User: A glutamate on one strand of my target faces both the heavy chain (HC) and light chain (LC) of an antibody Fv. The target is an HPr family phosphocarrier protein from Pygmaiobacter massiliensis.

Target sequence: MQQFSCTLADPEGLHARPAGKLVSLACSYASVIELHKAEKTANCRRLFALLSLCVRSGEPITFTAEGEDEEAAIAALRAFVLTLS

Starting Fv: VH: DVQLQESGPSLVKPSQTLSLTCSVTGDSIRNKKWSWIRKFPGNRLEYMGYVLSPAIKFYNPSLKSRISITRDTSKNQYYLDLNSVTTEDTATYYCANGMLDYWGQGTLVTVSA VL: DIVLTQSPATLSVTPGNSVSLSCRASQSVDRFLHWYQQKSHESPRLLIKYASTLESGIPSRFSGSGSGTDFTLSINSVETEDFGMYFCQQFDEQPRTFGGGTKLEIK

Computed backbone of the complex, before any changes:
């Protein structure tokens, strides 16, 4: 299993546009990719689960990736987060 | 060579807390998700949740905050606590890894007065 | 929660014949579905990963197919050791859920 912790710099946090891009990213990998905020978890393949987390700018979050391509998935997630700044 | 073994009481009275231990050998429990699953009489399986760290856990909403899953990395063990049990919590309890490809042998817990 | 409906509930078969077991999801789970075998007094054993990938050490007479909502586990030329319970399990959405199972028994 691979994991990556960060904060989002986007003033609107994980709103519908970046959430949709995250769903597309997660769908291209075989790994189970989850986003964790506090005690809440969302599968990154599920748009409304991601939106329901209500991730705001500056909140600490963690991505987890578990599967055959988990290293590639976590690397892509790091690059994705950089595009949101 | 990862092995999981459940341990704990086989009989619990209603309203008490059901507490189980999973001992993991052959790998460290650090930086991995570890799950609890139960099988009711009649062959229905329920995913209960997982623990990754003190800060990152998932609990099945069906358990209505009665569940706690914790770990002790120094003992290479993780734990299930299920509060306020009723006879409907009678089941065989399994520990398993995050992707559910390694399972313990299971332990039957009966909730009875 | 995603409901997985397995059919038939019980399947009686003469050894040597082939069978197919069905699992239907209440919404798409893509390929994120596993198949398990559970014999009496044993823990579940993973057979098929990601709907169609055979787990290491599982006989090649087992195969899986499907994606989305409709999935099939096939056993080509059933052997006496294959009798027991079979479960599907989705891992696309939390909570993870299991089907109600199919009992494979000798005819």
């Amino acid at each position: 299993m691979q994991q990556f912790s960060c904060t989002l710099a986007d003033p609107e946090g994980l709103h519908a546009r970046p959430a949709g891009k995250l769903v597309s990213l997660a769908c291209s990998y075989a790994s189970v990719i989850e986003l964790h905020k506090a005690e809440k978890t969302a599968n990154c393949r599920r748009l409304f689960a991601l939106l329901s987390l209500c991730v705001r700018s500056g909140e600490p979050i963690t991505f987890t990736a578990e599967g055959e391509d988990e290293e590639a998935a976590i690397a892509a997630l790091r690059a994705f987060v950089l595009t949101l700044s | 060579d990862v092995q999981l073994q459940e341990s704990g009481p086989s009989l619990v009275k209603p309203s008490q807390t059901l507490s189980l231990t999973c001992s993991v050998t052959g790998d460290s429990i650090r930086n991995k998700k570890w799950s609890w699953i139960r099988k009711f009489p009649g062959n229905r399986l329920e995913y209960m949740g997982y623990v990754l760290s003190p800060a990152i856990k998932f609990y099945n909403p069906s358990l209505k905050s009665r569940i706690s899953i914790t770990r002790d990395t120094s003992k290479n063990q993780y734990y299930l606590d299920l509060n306020s049990v009723t006879t409907e919590d009678t089941a065989t309890y399994y520990c398993a890894n995050g992707m559910l490809d390694y399972w313990g042998q299971g332990t039957l817990v009966t909730v009875s007065a | 929660d995603i409901v997985l409906t397995q059919s038939p509930a019980t399947l009686s078969v003469t050894p040597g014949n082939s069978v197919s077991l069905s699992c239907r999801a209440s919404q798409s789970v893509d390929r994120f579905l596993h198949w398990y075998q559970q014999k009496s007094h044993e823990s579940p054993r993973l057979l098929i990963k990601y709907a169609s990938t055979l787990e290491s050490g599982i006989p090649s007479r087992f195969s899986g197919s499907g994606s989305g909502t409709d999935f099939t586990l096939s056993i080509n030329s059933v052997e006496t050791e294959d009798f027991g319970m079979y479960f599907c399990q989705q891992f696309d959405e939390q909570p993870r859920t299991f089907g109600g199972g199919t009992k494979l028994e000798i005819k």

How is that glutamate held?

Model: The structures are computed, and each swap's effect is deduced from how a structure predictor scores the interface, with nothing measured. Numbering is sequential along each chain, and residues without HC or LC belong to the target.

The glutamate, E34, forms a salt bridge with HC K33 and hydrogen bonds with HC Y50 and LC Q94. Nearby, LC aromatics cover A30 and V32, and LC acids meet the loop arginines R45 and R46.

User: The first step is HC Y50A/HC A55L/LC F91D. HC Y50 in CDR-H2 bonds to E34, HC A55 grazes A38, and LC F91 in CDR-L3 rests on V32. What happens?

Model: Predicted binding is greatly reduced, and no reliable pose emerges. Removing a hydrogen bond or placing a charge against a valine could each be costly, but the effects cannot be separated.

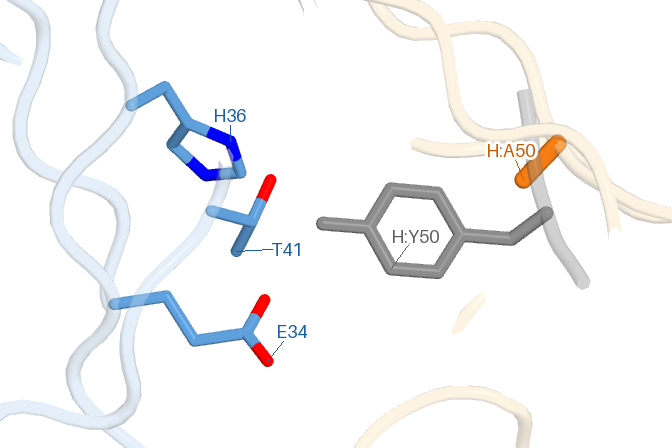
HC Y50A near E34, H36 and T41, with the old side chain gray, the new one orange and target residues blue. Throughout, dashed lines are the polar contacts of just the one model drawn; the text follows the consensus of the predictions, so the two can differ.

User: What about HC Y50L/HC M99H/LC F32T? Besides the tyrosine's bond to E34, HC M99 in CDR-H3 lies against V32 and E66, and LC F32 in CDR-L1 covers A30, V32 and R45.

Model: This is far inferior by the score, with no trustworthy placement. Leucine cannot hydrogen-bond to E34, and the other swaps probably thin the nonpolar cover over V32.

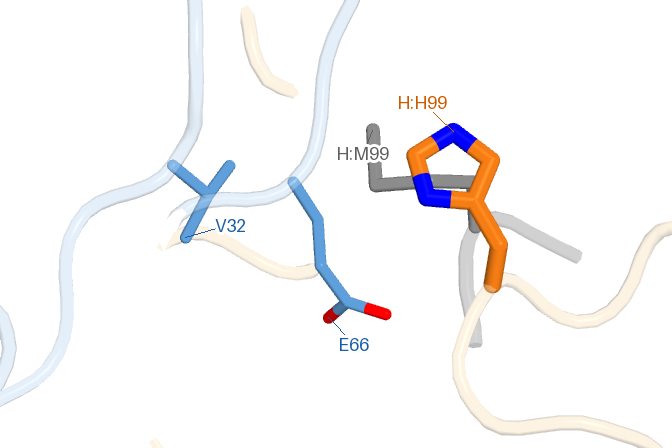
HC M99H beside V32 and E66.

User: And HC K32V/HC K33T/HC Y50L? In CDR-H1, HC K32 brushes M1, while HC K33 pairs with E34 and both bonds to and leans on T64. HC Y50 again starts bonded to E34.

Model: Predicted binding is much weaker, and the docking is uncertain. E34 is offered neither the lysine's charge nor the tyrosine's hydroxyl, a plausible cause.

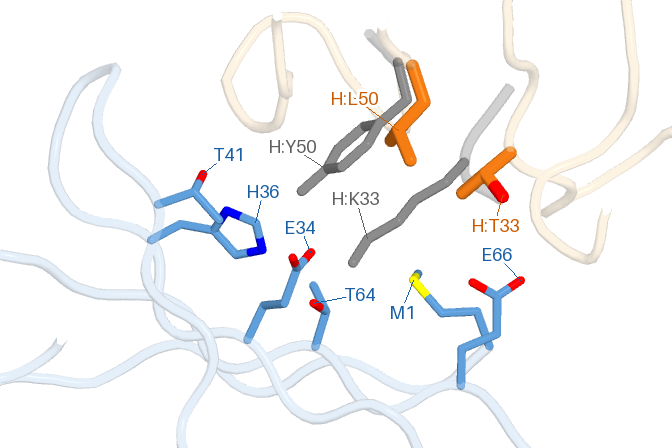
HC K33T/HC Y50L laid onto the earlier pose, near E34, H36 and T64.

User: Next is HC K57N/LC D92S/LC E93P. HC K57 skims E39 and T41. In CDR-L3, LC D92 makes salt bridges with R45 and R46 and a backbone hydrogen bond to N43, and LC E93 pairs with R46.

Model: Again predicted binding is sharply reduced, without a dependable pose. I suspect the loss of negative charge opposite the arginines, though proline may also distort the loop.

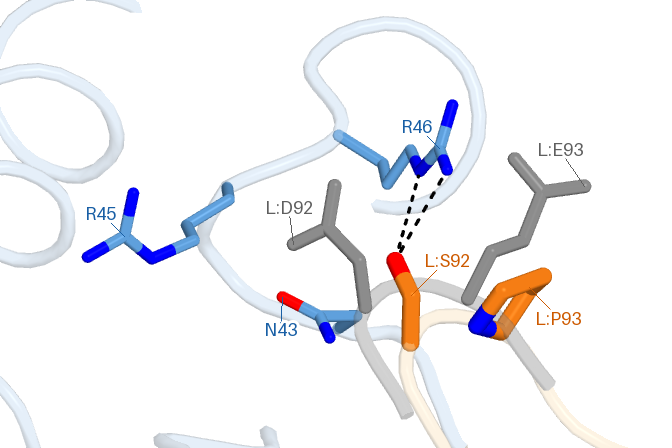
LC D92S/LC E93P facing N43, R45 and R46.

User: How does HC K33S/LC K49H fare? The first lysine holds E34 and T64, and the second, in the framework, only just reaches E68.

Model: It is heavily inferior by the score and has no settled pose. Serine is too short and uncharged to replace the salt bridge, making it the likelier culprit, though neither swap appears alone.

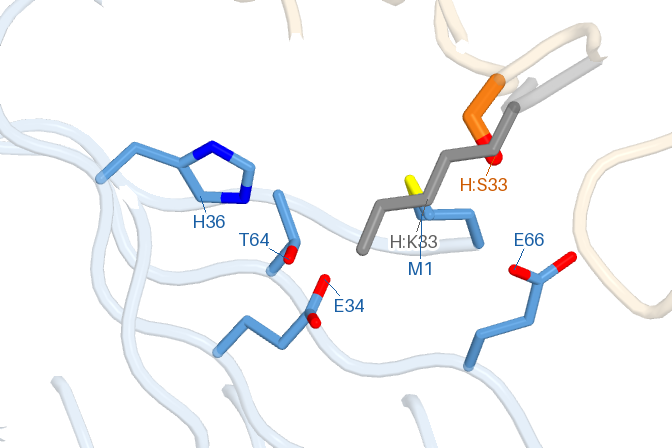
HC K33S near E34, H36 and T64.

User: Consider HC L52Q/LC F32L/LC Y50N. HC L52 in CDR-H2 rests on M1, LC F32 spans A30, V32 and R45, and LC Y50 in CDR-L2 lies on A30 and bonds to its backbone.

Model: Predicted binding is far weaker. HC Q52 keeps M1 and adds a hydrogen bond to Q3, but LC L32 retains only R45, LC N50 merely grazes E68, and HC M99 leaves V32. Uncovering A30 and V32 probably outweighs the gains.

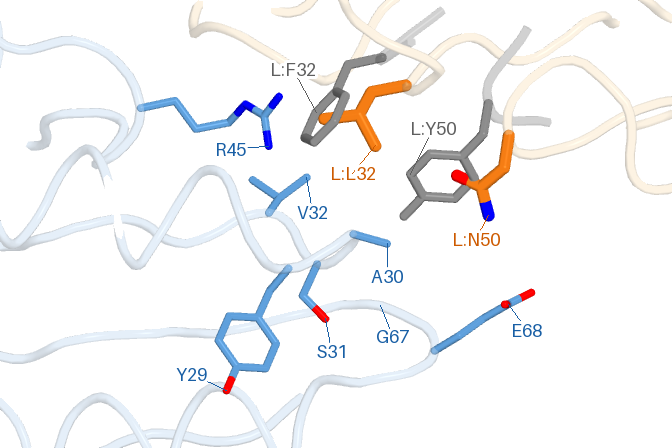
LC F32L/LC Y50N around A30, V32, R45 and E68.

User: What of HC N31F/HC L52G/LC Y50I? HC N31 brushes M1 and Q3, HC L52 sits against M1, and LC Y50 has its hold on A30.

Model: Predicted binding is essentially unchanged, so the starting design remains the running best. HC F31 still only brushes the target, HC G52 loses M1, and LC I50 hardly reaches A30. Meanwhile HC Y50, HC I56 and HC K57 settle against E34, T64 and E39, respectively. Either the lost contacts matter little or this packing compensates.

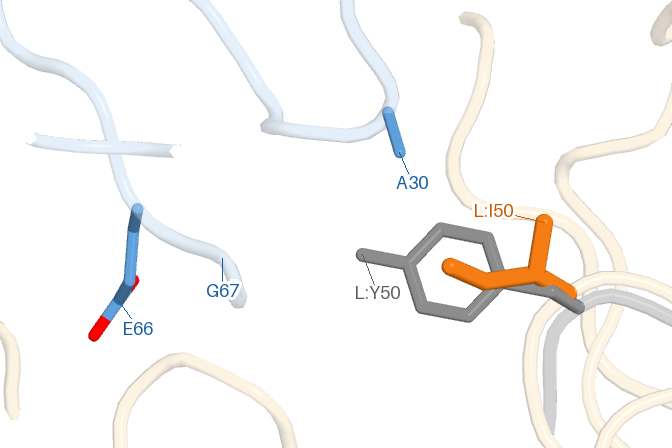
LC Y50I near A30, E66 and G67.

User: Then comes HC L52W/HC M99F, replacing the leucine on M1 and the methionine on V32 and E66.

Model: By the score it is greatly inferior, and no convincing complex forms. Both swaps put rigid rings in place of smaller, flexible side chains, so crowding at either site is possible.

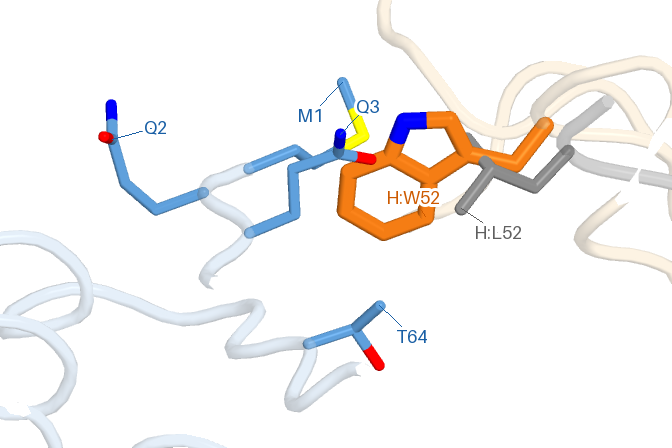
HC L52W near M1, Q3 and T64.

User: And LC R31N/LC F32Y/LC F91L? LC R31 has no lasting target contact, LC F32 covers A30, V32 and R45, and LC F91 touches V32.

Model: Predicted binding is much reduced. With no reliable pose, contacts cannot explain why. Leucine may cover V32 less well than a ring, but any of the swaps could contribute.

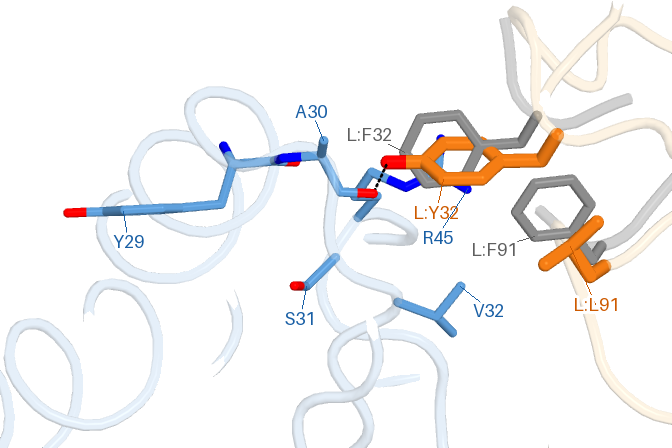
LC F32Y/LC F91L around A30, V32 and R45.

User: What does HC Y50N do alone, given the tyrosine's hydrogen bond to E34?

Model: It makes predicted binding far weaker. The asparagine has no consistent target contact, HC M99 leaves V32, LC D92 loses its salt bridge to R45, and LC R31 approaches that like-charged arginine. Tyrosine's reach to E34 seems to steady the whole interface, which fits the earlier alanine and leucine variants too.

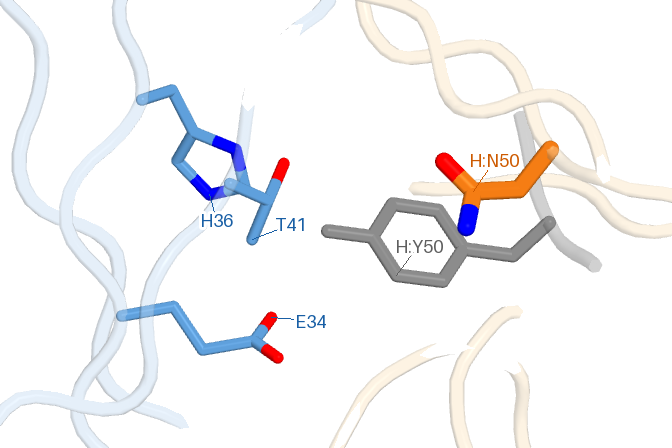
HC Y50N near E34, H36 and T41.

User: How about HC G98N? This CDR-H3 glycine scarcely meets E66.

Model: Predicted binding is improved, and this becomes the running best. The asparagine lies against E66 and hydrogen-bonds to it, apparently supplying a donor where glycine has no side chain. Across the interface, LC Q27 gains a bond to R46, and LC D92 and LC E93 nestle against the arginines.

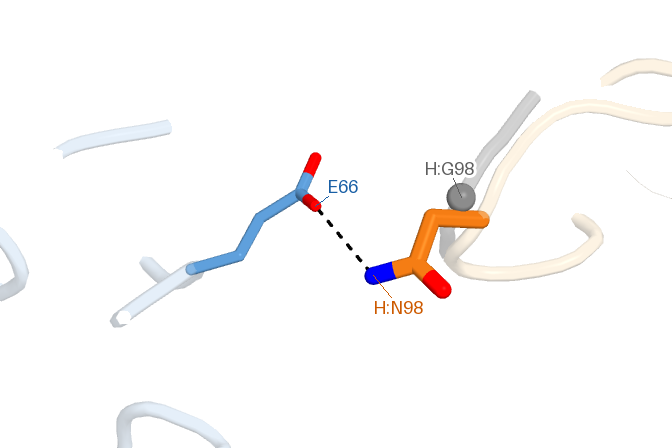
HC G98N beside E66.

User: With that carried forward, the next step is LC R31Y, where the arginine has no steady partner on the target.

Model: It is inferior to the running best by the score. Tyrosine finds no steady partner either, so the contacts leave the drop unexplained.

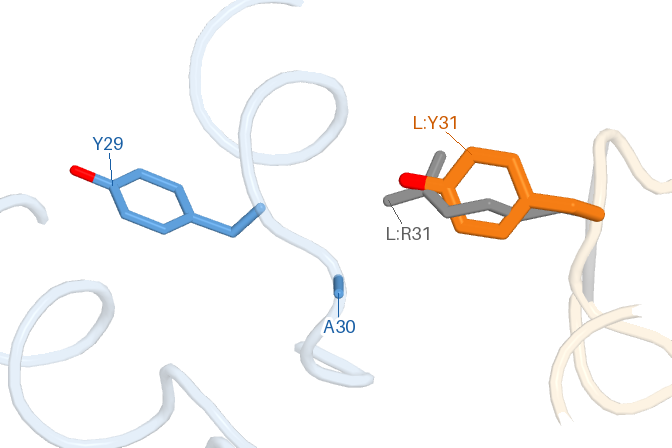
LC R31Y near Y29 and A30.

User: What about LC F32H? The phenylalanine now rests on A30 and R45.

Model: Predicted binding is weaker. Histidine keeps R45 and bonds to the A30 backbone, but no longer packs against A30. LC Q27 loses its bond to R46, and LC D92 its packing on R45. The smaller, more polar ring may fill this space less well.

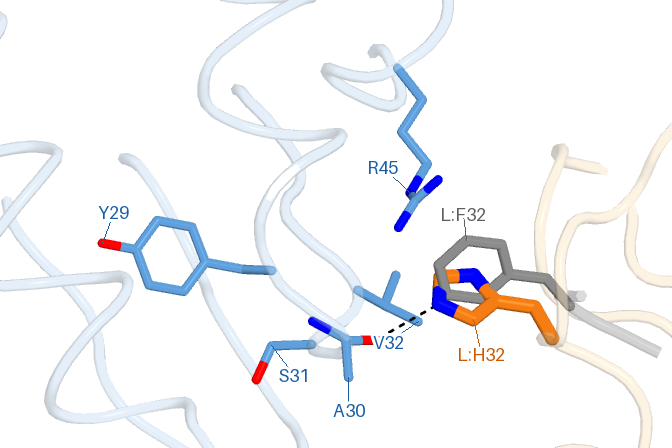
LC F32H among Y29, A30, V32 and R45.

User: And LC Y50M? In the running best, that tyrosine only grazes A30 and G67.

Model: This reduces predicted binding. Methionine does pack against A30, yet the bond from LC Q27 to R46 disappears. The local contacts give no clear reason, and isoleucine is tolerated here in the earlier combination, so a ring is not evidently required.

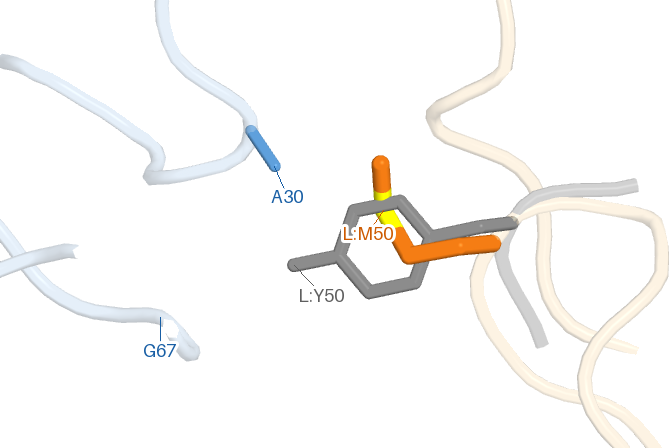
LC Y50M near A30 and G67.

User: Take HC L52M/LC F32Y, with the leucine on M1 and the phenylalanine on A30 and R45.

Model: Predicted binding is stronger, and both swaps join the running best. HC M52 reaches Q3 as well as M1. LC Y32 lies on V32 and R45 and hydrogen-bonds to the backbone of Y29 and A30. HC N31 also gains a bond to Q3, and HC K57 a salt bridge with E39.

Tyrosine plausibly adds polar contacts while keeping a full-sized ring, unlike histidine. Neither swap can take sole credit, though, and LC F32Y also appears in the much weaker scoring LC R31N/LC F32Y/LC F91L, so context seems to matter.

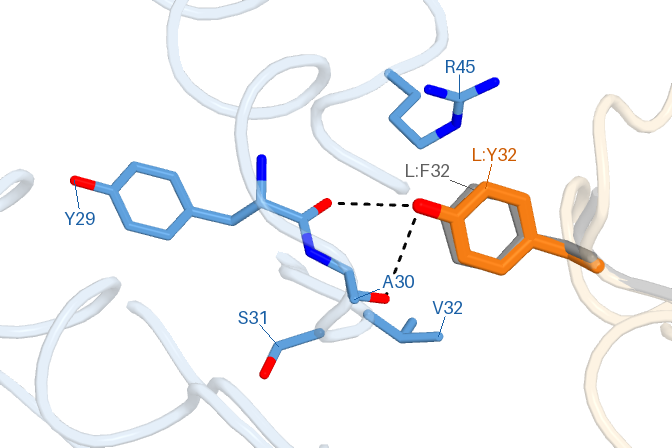
LC F32Y among Y29, A30, V32 and R45.

User: What happens with HC A55D/LC E93D/LC Q94H? HC A55 brushes E39, LC E93 lies against R46 in a salt bridge, and LC Q94 bonds to E34.

Model: The result is superior by the score, and all three are kept. HC D55 still only brushes E39, LC D93 preserves the salt bridge and packing, and LC H94 bonds to E34. LC D92 adds a backbone hydrogen bond to R46, while HC Y50 loses packing on H36. The shorter acid may let CDR-L3 sit closer, but the swaps' contributions are unresolved.

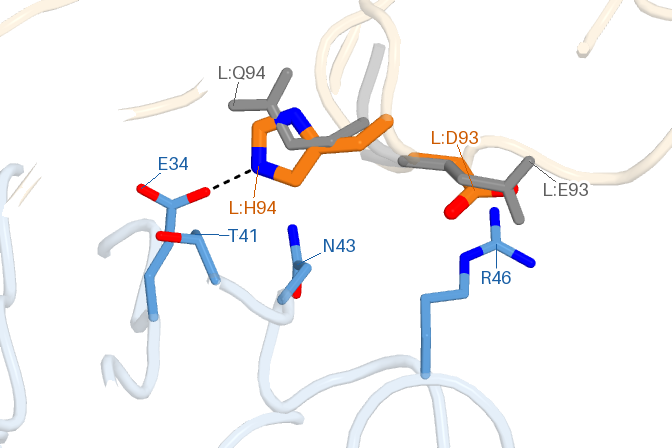
LC E93D/LC Q94H facing E34, N43 and R46.

User: Which design is best overall, and what does this target want?

Model: The best carries HC L52M/HC A55D/HC G98N/LC F32Y/LC E93D/LC Q94H. Its predicted binding is far stronger than at the start, with a confidently modelled interface.

Final Fv: VH: DVQLQESGPSLVKPSQTLSLTCSVTGDSIRNKKWSWIRKFPGNRLEYMGYVMSPDIKFYNPSLKSRISITRDTSKNQYYLDLNSVTTEDTATYYCANNMLDYWGQGTLVTVSA VL: DIVLTQSPATLSVTPGNSVSLSCRASQSVDRYLHWYQQKSHESPRLLIKYASTLESGIPSRFSGSGSGTDFTLSINSVETEDFGMYFCQQFDDHPRTFGGGTKLEIK

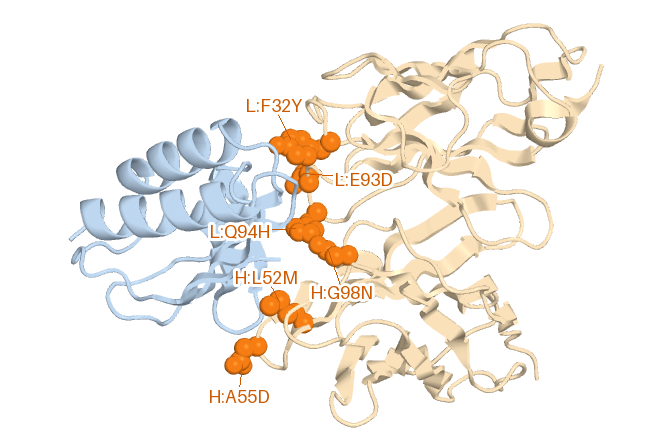
The whole final complex, with the target pale blue, the binder pale orange and side chains that differ from the start as orange spheres.

The predictions favor surrounding E34 with a positive charge at HC K33, a long aromatic donor at HC Y50 and a hydrogen-bonding side chain such as LC H94. E66 suits a small amide at HC N98, the only gain traced to a single swap. R45 and R46 call for acids at LC D92 and LC D93. The A30 and V32 patch favors rings at LC Y32 and LC F91, with the tyrosine also bonding to the target backbone. At the edge, HC M52 rests on M1 and HC I56 on H36 and T62.

The predictions disfavor shortening HC Y50, putting histidine at LC 32, and the swaps LC R31Y and LC Y50M. On evidence from combinations only, they also argue against removing the charge at HC 33, neutralizing the CDR-L3 acids, replacing LC F91, and placing bulky rings at HC 52 and HC 99 together.